# Fitting a minibinder to a Pseudonocardia lyase family enzyme

How can a small helical protein hold on to a surface where hydrophobic side chains lie among acidic ones, and where strands give way to loops with polar backbone groups? It has to cover the nonpolar atoms without leaving buried charges or hydrogen-bonding groups unpaired. The target posing this problem is a catechol 2,3-dioxygenase-like lactoylglutathione lyase family enzyme from Pseudonocardia.

Target sequence: MAFPGLQHIAITVTDLERSTQWYSRLFGADPVLDEDEEGGQFHHTVYALDGGMLFGLHTHHGKESGDAADEHRTGLDHVGFAVGSHAELEQWAKKLDELGIANGGVKKAHYGSGVSFRDPDNIGLEFFTGPE

Starting binder, 78 residues: QKTFSSLSEEESLEKLEKLALEVFRELMRAAGRDPDNPNYIAVLFIYVRKQPDELRELTEDEAREVIRERIRRAFGIQ

Backbone model:
Amino acid sequence: MAFPGLQHIAITVTDLERSTQWYSRLFGADPVLDEDEEGGQFHHTVYALDGGMLFGLHTHHGKESGDAADEHRTGLDHVGFAVGSHAELEQWAKKLDELGIANGGVKKAHYGSGVSFRDPDNIGLEFFTGPE
Amino acid sequence: QKTFSSLSEEESLEKLEKLALEVFRELMRAAGRDPDNPNYIAVLFIYVRKQPDELRELTEDEAREVIRERIRRAFGIQ
Repeated sequence: MAFPGLQHIAITVTDLERSTQWYSRLFGADPVLDEDEEGGQFHHTVYALDGGMLFGLHTHHGKESGDAADEHRTGLDHVGFAVGSHAELEQWAKKLDELGIANGGVKKAHYGSGVSFRDPDNIGLEFFTGPE
Repeated sequence: QKTFSSLSEEESLEKLEKLALEVFRELMRAAGRDPDNPNYIAVLFIYVRKQPDELRELTEDEAREVIRERIRRAFGIQ
């Protein structure tokens, strides 16, 4: 029996309104959920990405540390979004430029190509496609 | 024109879910995306159930247009 695929991920953010505006522009979509969790433990906005994966932004009502992300701290290093070809990767790099999102341009390695950038809390993000 | 609020809460929710699924599949086919992806269907039903009061105050035609625009925005469809 194959191991199930990744169905969702959630990140903690320092300013939910700011991050929701930022991710809505990046994704070209509104959140499908924007509410307090029923038990009142957190508030989240949730996006439905292509293929049905969910991407959640969480705030914990001020209990979060407030620190920007740092990939040298044990935890999440980055999140990658699948792109179907190098040509599409170049289109997404151009889209990041149009959105005013700083990025390193397309970088090639033996295992594929990617464009790296950061969200408002310095969480590492990447568009990635395998080797052609 | 009758609004969904003329029905019981259970009947209106059932009809609104069917309407939302119909509109969702139409939009997904037109966009060349998978209308039967189970994650999308699950999210759609959560979405409808979270906002039934606003939709219950609408006629079927009004609700269809509101649902269509909300799906386009939420799923990144033109």

Every structure and outcome here is computed, and none comes from measurement. Each mutant is made from, and compared with, the best design so far, called the parent.

## 1. Y40W/Y47V

Q: What happens with Y40W/Y47V, which replaces two tyrosines in binder helix 2?

A: The modelled interface deteriorates, and the parent stays. In the parent, Tyr40 lies against target Gly52 and hydrogen-bonds to the backbone of target Gly51, while binder Tyr47 only grazes target Val32. The mutant cannot be placed reliably, so neither replacement can be singled out.

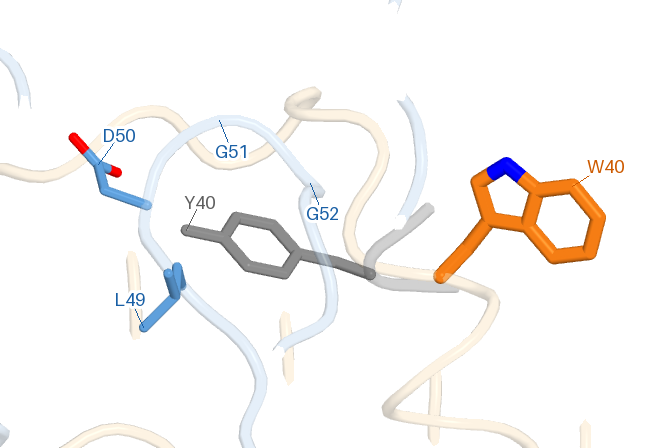
Y40W is shown with the old side chain gray, the new one orange and target Leu49 to Gly52 blue. In every panel, a dashed line is a polar contact in that particular model; the text follows the consensus of the predictions, so the two can differ.

## 2. Y40L/Q51K

Q: How does Y40L/Q51K fare?

A: The modelled interface deteriorates, so the mutant is dropped. Binder loop residue Gln51 has no steady target contact to lose, whereas Tyr40 does. That casts suspicion on the leucine, although the mutant's position is too uncertain to check.

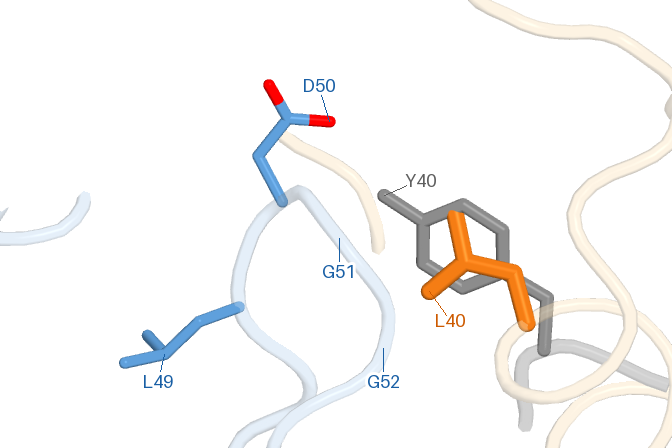
Y40L appears beside target Leu49, Asp50, Gly51 and Gly52.

## 3. I46Q/G76R

Q: What follows from I46Q/G76R, in helix 2 and the loop after helix 4?

A: The modelled interface improves, and this mutant becomes the parent. Binder Gln46 rests on target Leu33, as isoleucine does. Where Gly76 merely brushes target Gly28 and Ala29, Arg76 settles against both and hydrogen-bonds to the backbone of target Ala48. Binder Val43 also gains contact with target Leu33. Arginine's reach and donor groups plausibly help, but the two replacements are not separated.

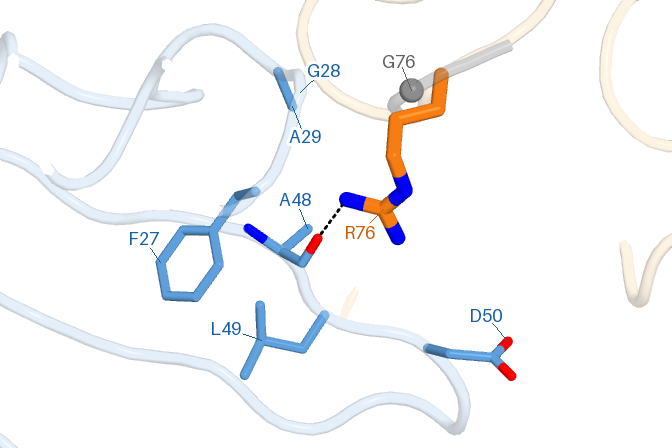
G76R is drawn with target Phe27 to Ala29 and Ala48 to Asp50.

## 4. Y40R/V43A

Q: What is the effect of Y40R/V43A, both in helix 2?

A: The modelled interface deteriorates sharply, and the parent is kept. Its Tyr40 now lies against target Ala48 and Gly52 and hydrogen-bonds to the target backbone at Leu49, Gly51 and Gly52. Its Val43 nestles among target Val32, Leu33 and Leu54. The mutant has no dependable placement, but probably disturbs both backbone bonding and hydrophobic packing.

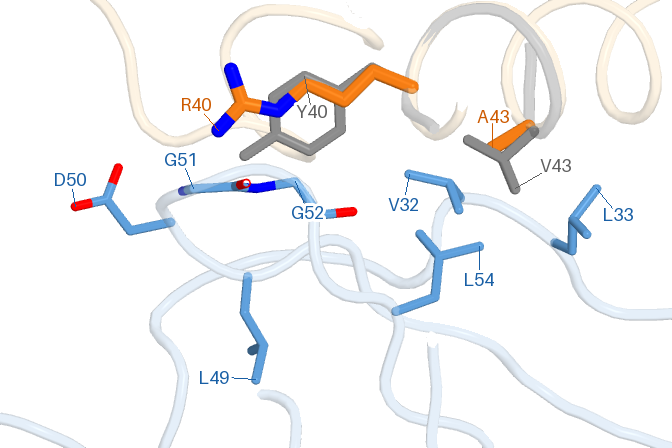
Y40R/V43A is shown among target Val32, Leu33, Leu49 to Gly52 and Leu54.

## 5. K50S

Q: What does K50S, which shortens a helix 2 side chain, do alone?

A: It improves the modelled interface and is carried forward. Binder Lys50 touches target Glu35 and forms a salt bridge with target Glu37; serine keeps only the Glu35 contact. The contacts do not explain the gain, though exposed salt bridges often contribute little because water competes for both charges.

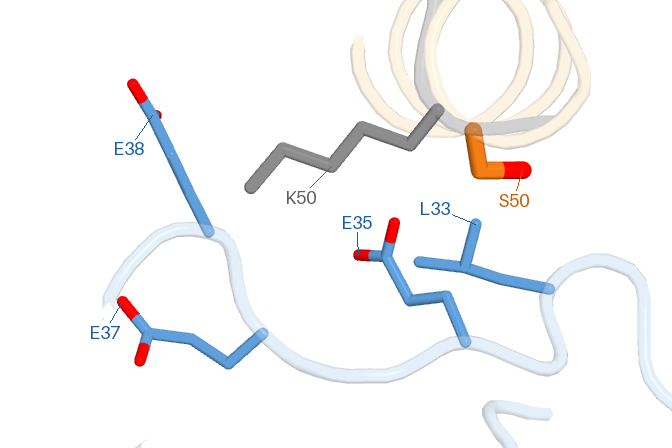
K50S appears with target Leu33, Glu35, Glu37 and Glu38.

## 6. F45L/Y47A

Q: F45L/Y47A removes two aromatic rings from helix 2. What results?

A: The modelled interface improves, giving a new parent. Binder position 45 makes no steady target contact before or after. Binder Tyr47 only skims target Val32 and Leu33, but Ala47 sits against Leu33, and binder Gln46 gains a hydrogen bond to target Glu35. A methyl group may let the helix seat better, though Leu45 could contribute indirectly.

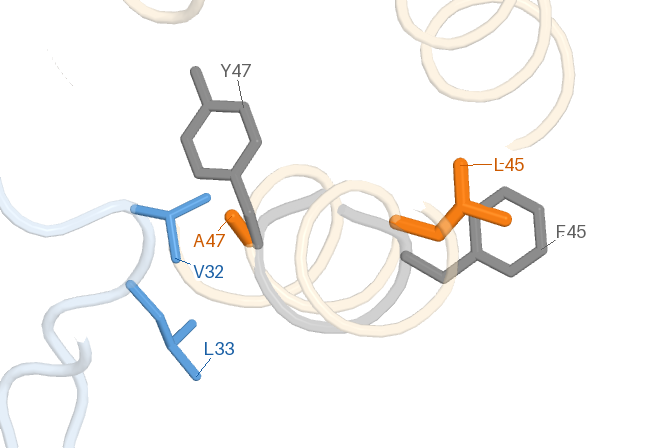
F45L/Y47A is drawn with target Val32 and Leu33.

## 7. Y40K/V43Y

Q: How does the design respond to Y40K/V43Y?

A: The modelled interface deteriorates greatly, and the mutant is discarded. No reliable arrangement emerges. Lysine may fail to reproduce binder Tyr40's fit against the target loop, and tyrosine may be too large for the hydrophobic patch that binder Val43 occupies.

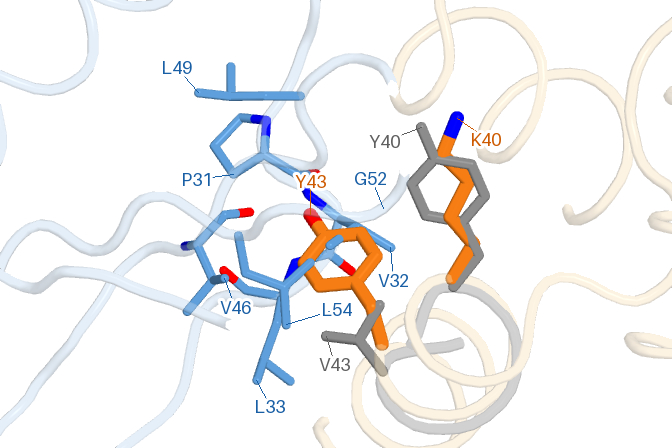
Y40K/V43Y is laid onto the earlier design's pose, near target Val32, Leu33, Leu49, Gly52 and Leu54.

## 8. A47L/R76K

Q: What comes of A47L/R76K, which preserves charge?

A: The parent stays, because the modelled interface deteriorates markedly. Binder Leu47 meets target Val32 instead of Leu33, and binder Gln46 loses its hydrogen bond to target Glu35. Binder Lys76 still covers target Gly28 and Ala29 but lacks the bond to target Ala48. Either the added bulk or the lost guanidinium group could be responsible.

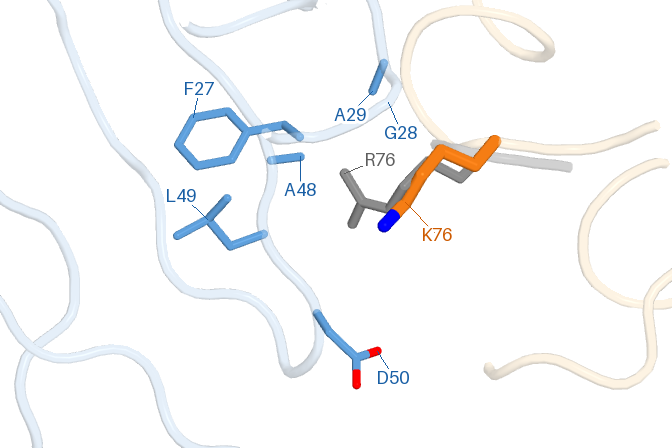
R76K is shown with target Phe27 to Ala29 and Ala48 to Asp50.

## 9. N39H

Q: What does N39H do in helix 2?

A: The modelled interface deteriorates sharply, so asparagine stays. Binder Asn39 touches and hydrogen-bonds to both target Gln7 and target Gly52, the latter through its backbone. Histidine keeps only the Gln7 interactions. Elsewhere, binder Tyr40 gains target Leu54 while binder Ala47 loses target Leu33. The compact amide seems better shaped than a ring to bridge its two partners.

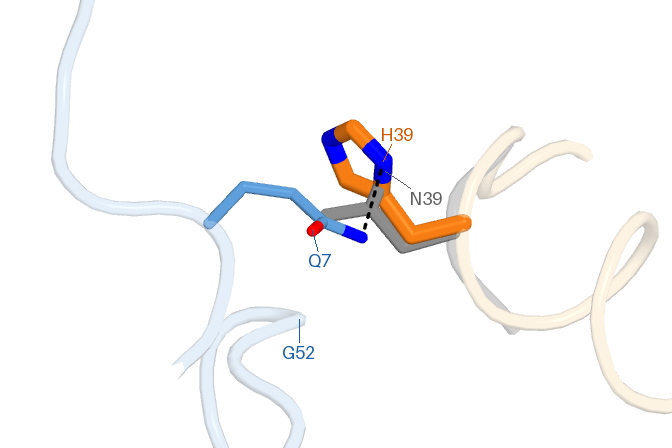
N39H appears with target Gln7 and Gly52.

## 10. E14R/Q51K

Q: E14R/Q51K makes the binder more positive. What is the outcome?

A: The modelled interface improves, and both replacements enter the parent. Position 14, in binder helix 1, has no steady target contact either way. Binder Gln51 now hydrogen-bonds to the backbone of target Asp34, which Lys51 scarcely reaches. These contacts do not account for the gain; longer-range attraction to the acidic target is one possibility.

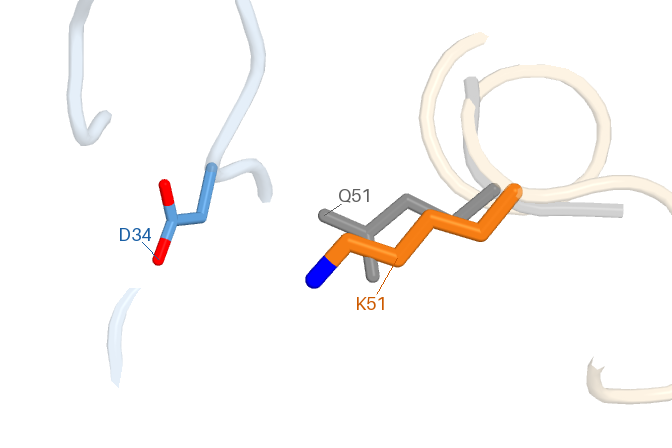
Q51K is drawn beside target Asp34.

## 11. Y40K/R76G

Q: How does Y40K/R76G compare with the parent?

A: The modelled interface deteriorates severely, and neither replacement is kept. Binder Lys40 still touches target Gly52 but loses tyrosine's hydrogen bonds to the target backbone. Binder Gly76 only grazes target Gly28, with no bond to target Ala48. New contacts from binder Asn37, Ala47 and Lys51 apparently cannot compensate.

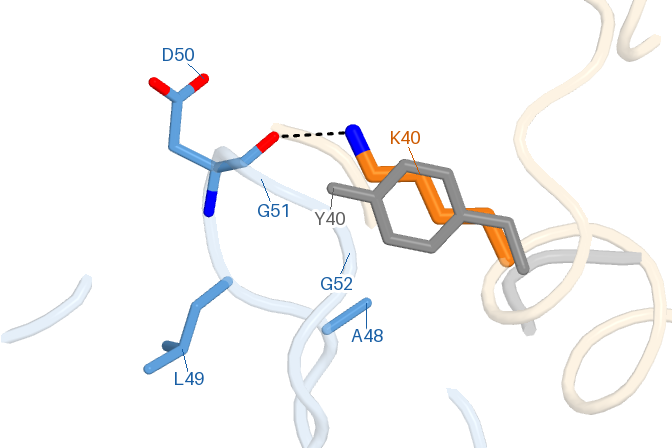
Y40K is shown with target Ala48 to Gly52.

## 12. A74D/R76Y

Q: What happens with A74D/R76Y, in helix 4 and the following loop?

A: The modelled interface deteriorates greatly, leaving the parent in place. The mutant's placement is uncertain. Binder Ala74 rests on target Val32, so aspartate would probably press a charge against a hydrophobic side chain, while tyrosine removes the arginine that bonds to target Ala48.

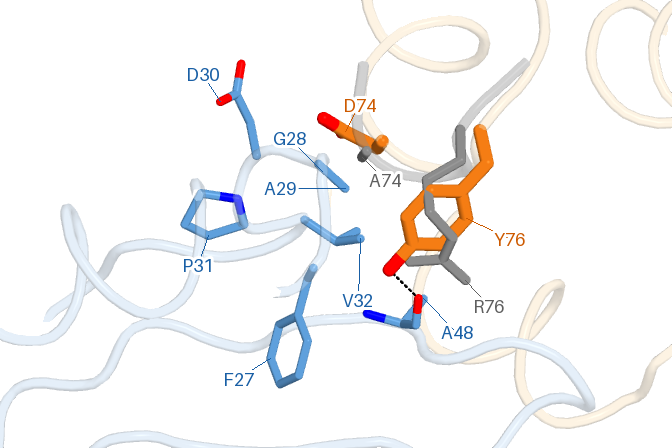
A74D/R76Y appears with target Phe27 to Val32 and Ala48.

## 13. A47F/A74I

Q: What does A47F/A74I, which enlarges two alanines, produce?

A: The modelled interface deteriorates steeply, and both alanines stay. Binder Phe47 only skims target Val32 and Leu33, while binder Ile74 retains alanine's contact with Val32. Binder Gln46 and Ser50 lose their hold on target Glu35, suggesting that the extra bulk displaces helix 2.

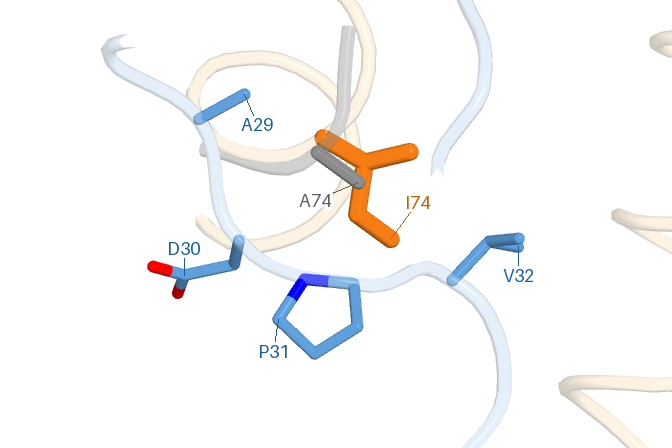
A74I is drawn with target Ala29, Asp30, Pro31 and Val32.

## 14. N39L

Q: N39L exchanges an amide for a hydrocarbon of similar shape. What follows?

A: The modelled interface deteriorates sharply, and the parent stands. Binder Leu39 touches target Gln7 and Leu54 but makes neither of asparagine's hydrogen bonds. Binder Tyr40 loses its bond to target Gly51, and binder Val43 leaves target Leu33 and Leu54. Gains elsewhere, including a salt bridge from binder Lys51 to target Asp34, do not offset this. Both leucine and histidine lose the bond to target Gly52, pointing to its importance.

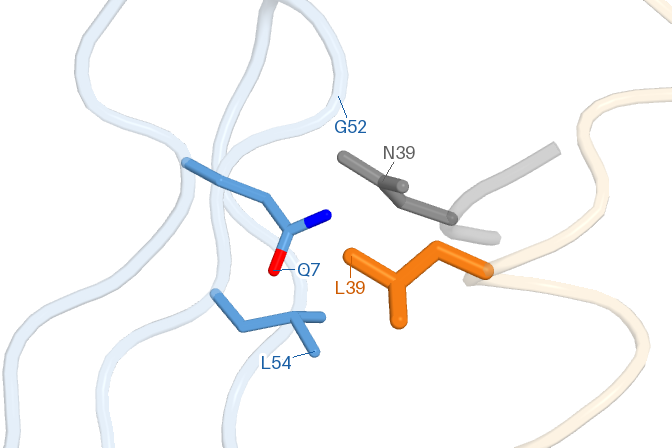
N39L is shown with target Gln7, Gly52 and Leu54.

## 15. A74W/R76Y

Q: What is the result of adding two aromatic side chains with A74W/R76Y?

A: The modelled interface deteriorates, and the mutant is set aside. Binder Trp74 covers target Asp30 and Val32 and hydrogen-bonds to the backbone of target Pro31. Binder Tyr76 meets target Ala29, Ala48 and Leu49, without arginine's hydrogen bond. Meanwhile, binder Tyr40 loses its bond to target Gly52, and binder Gln46 and Ser50 lose packing against target Glu35. The new contacts seem to cost more than they return.

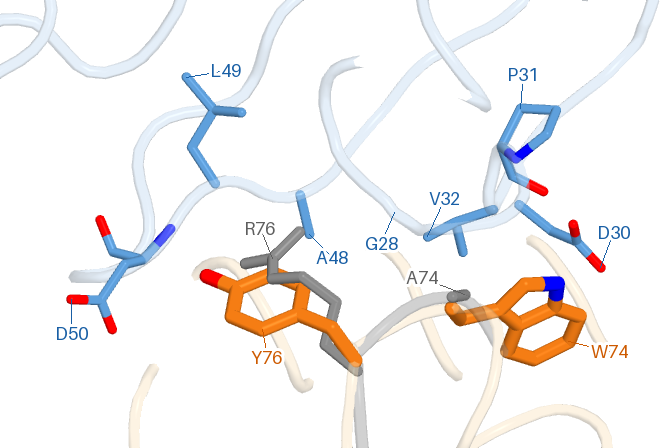
A74W/R76Y appears with target Gly28, Asp30 to Val32 and Ala48 to Asp50.

## 16. V43R/A74D

Q: How does V43R/A74D fare?

A: The modelled interface deteriorates severely, and the parent is retained. Binder Val43 and Ala74 both lie on target Val32 in the parent. The mutant yields no trustworthy placement, plausibly because burying charges against this hydrophobic patch is costly.

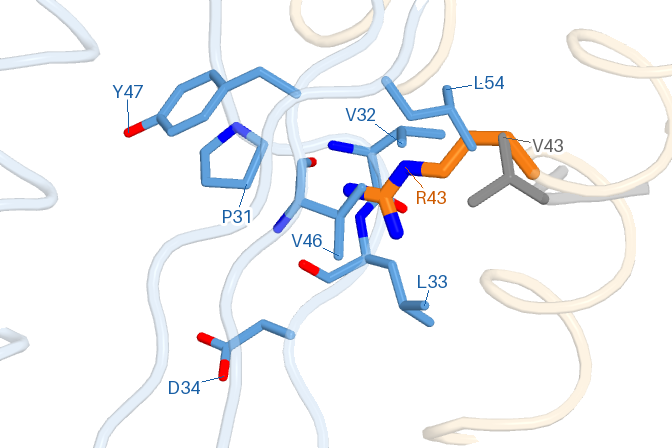
V43R is laid onto the earlier design's pose, near target Val32, Leu33, Val46 and Leu54.

## What this target wants from a binder

The best design is mutant 10, which carries E14R/F45L/I46Q/Y47A/K50S/Q51K/G76R. Its modelled interface improves greatly on the starting one and is predicted with confidence.

Final sequence: QKTFSSLSEEESLRKLEKLALEVFRELMRAAGRDPDNPNYIAVLLQAVRSKPDELRELTEDEAREVIRERIRRAFRIQ

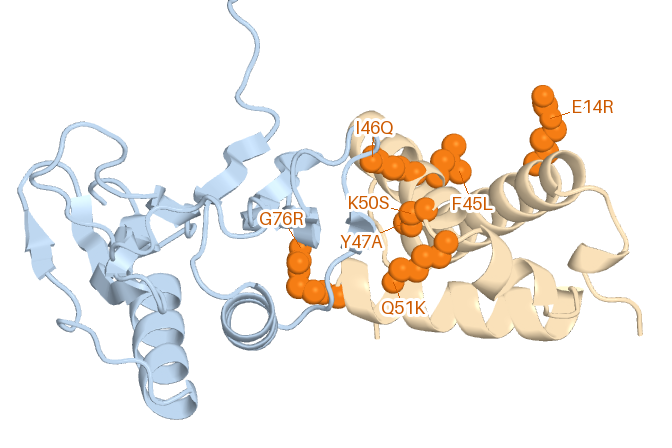
The final complex shows the target in pale blue and the binder in pale orange, with side chains that differ from the start as orange spheres.

The predictions favor hydrogen bonds to the target's backbone. Binder Asn39 bridges target Gln7 and Gly52, binder Tyr40 engages target Leu49, Gly51 and Gly52, and binder Arg76 reaches target Ala48. Of these, only the preference for asparagine rests on single replacements. Binder Arg73, never varied, pairs its backbone with that of target Asp30.

Over target Val32, Leu33 and Leu54, the predictions favor small nonpolar side chains: binder Val43, Ala47 and Ala74, alongside the unchanged Phe75. Next to target Glu35, they favor neutral polar residues, binder Gln46 and Ser50. Extra positive charge outside the central interface may help.

The models argue against replacing binder Asn39, Tyr40 or Arg76, adding bulk at binder positions 43, 47 or 74, and placing charges on the target's hydrophobic patch.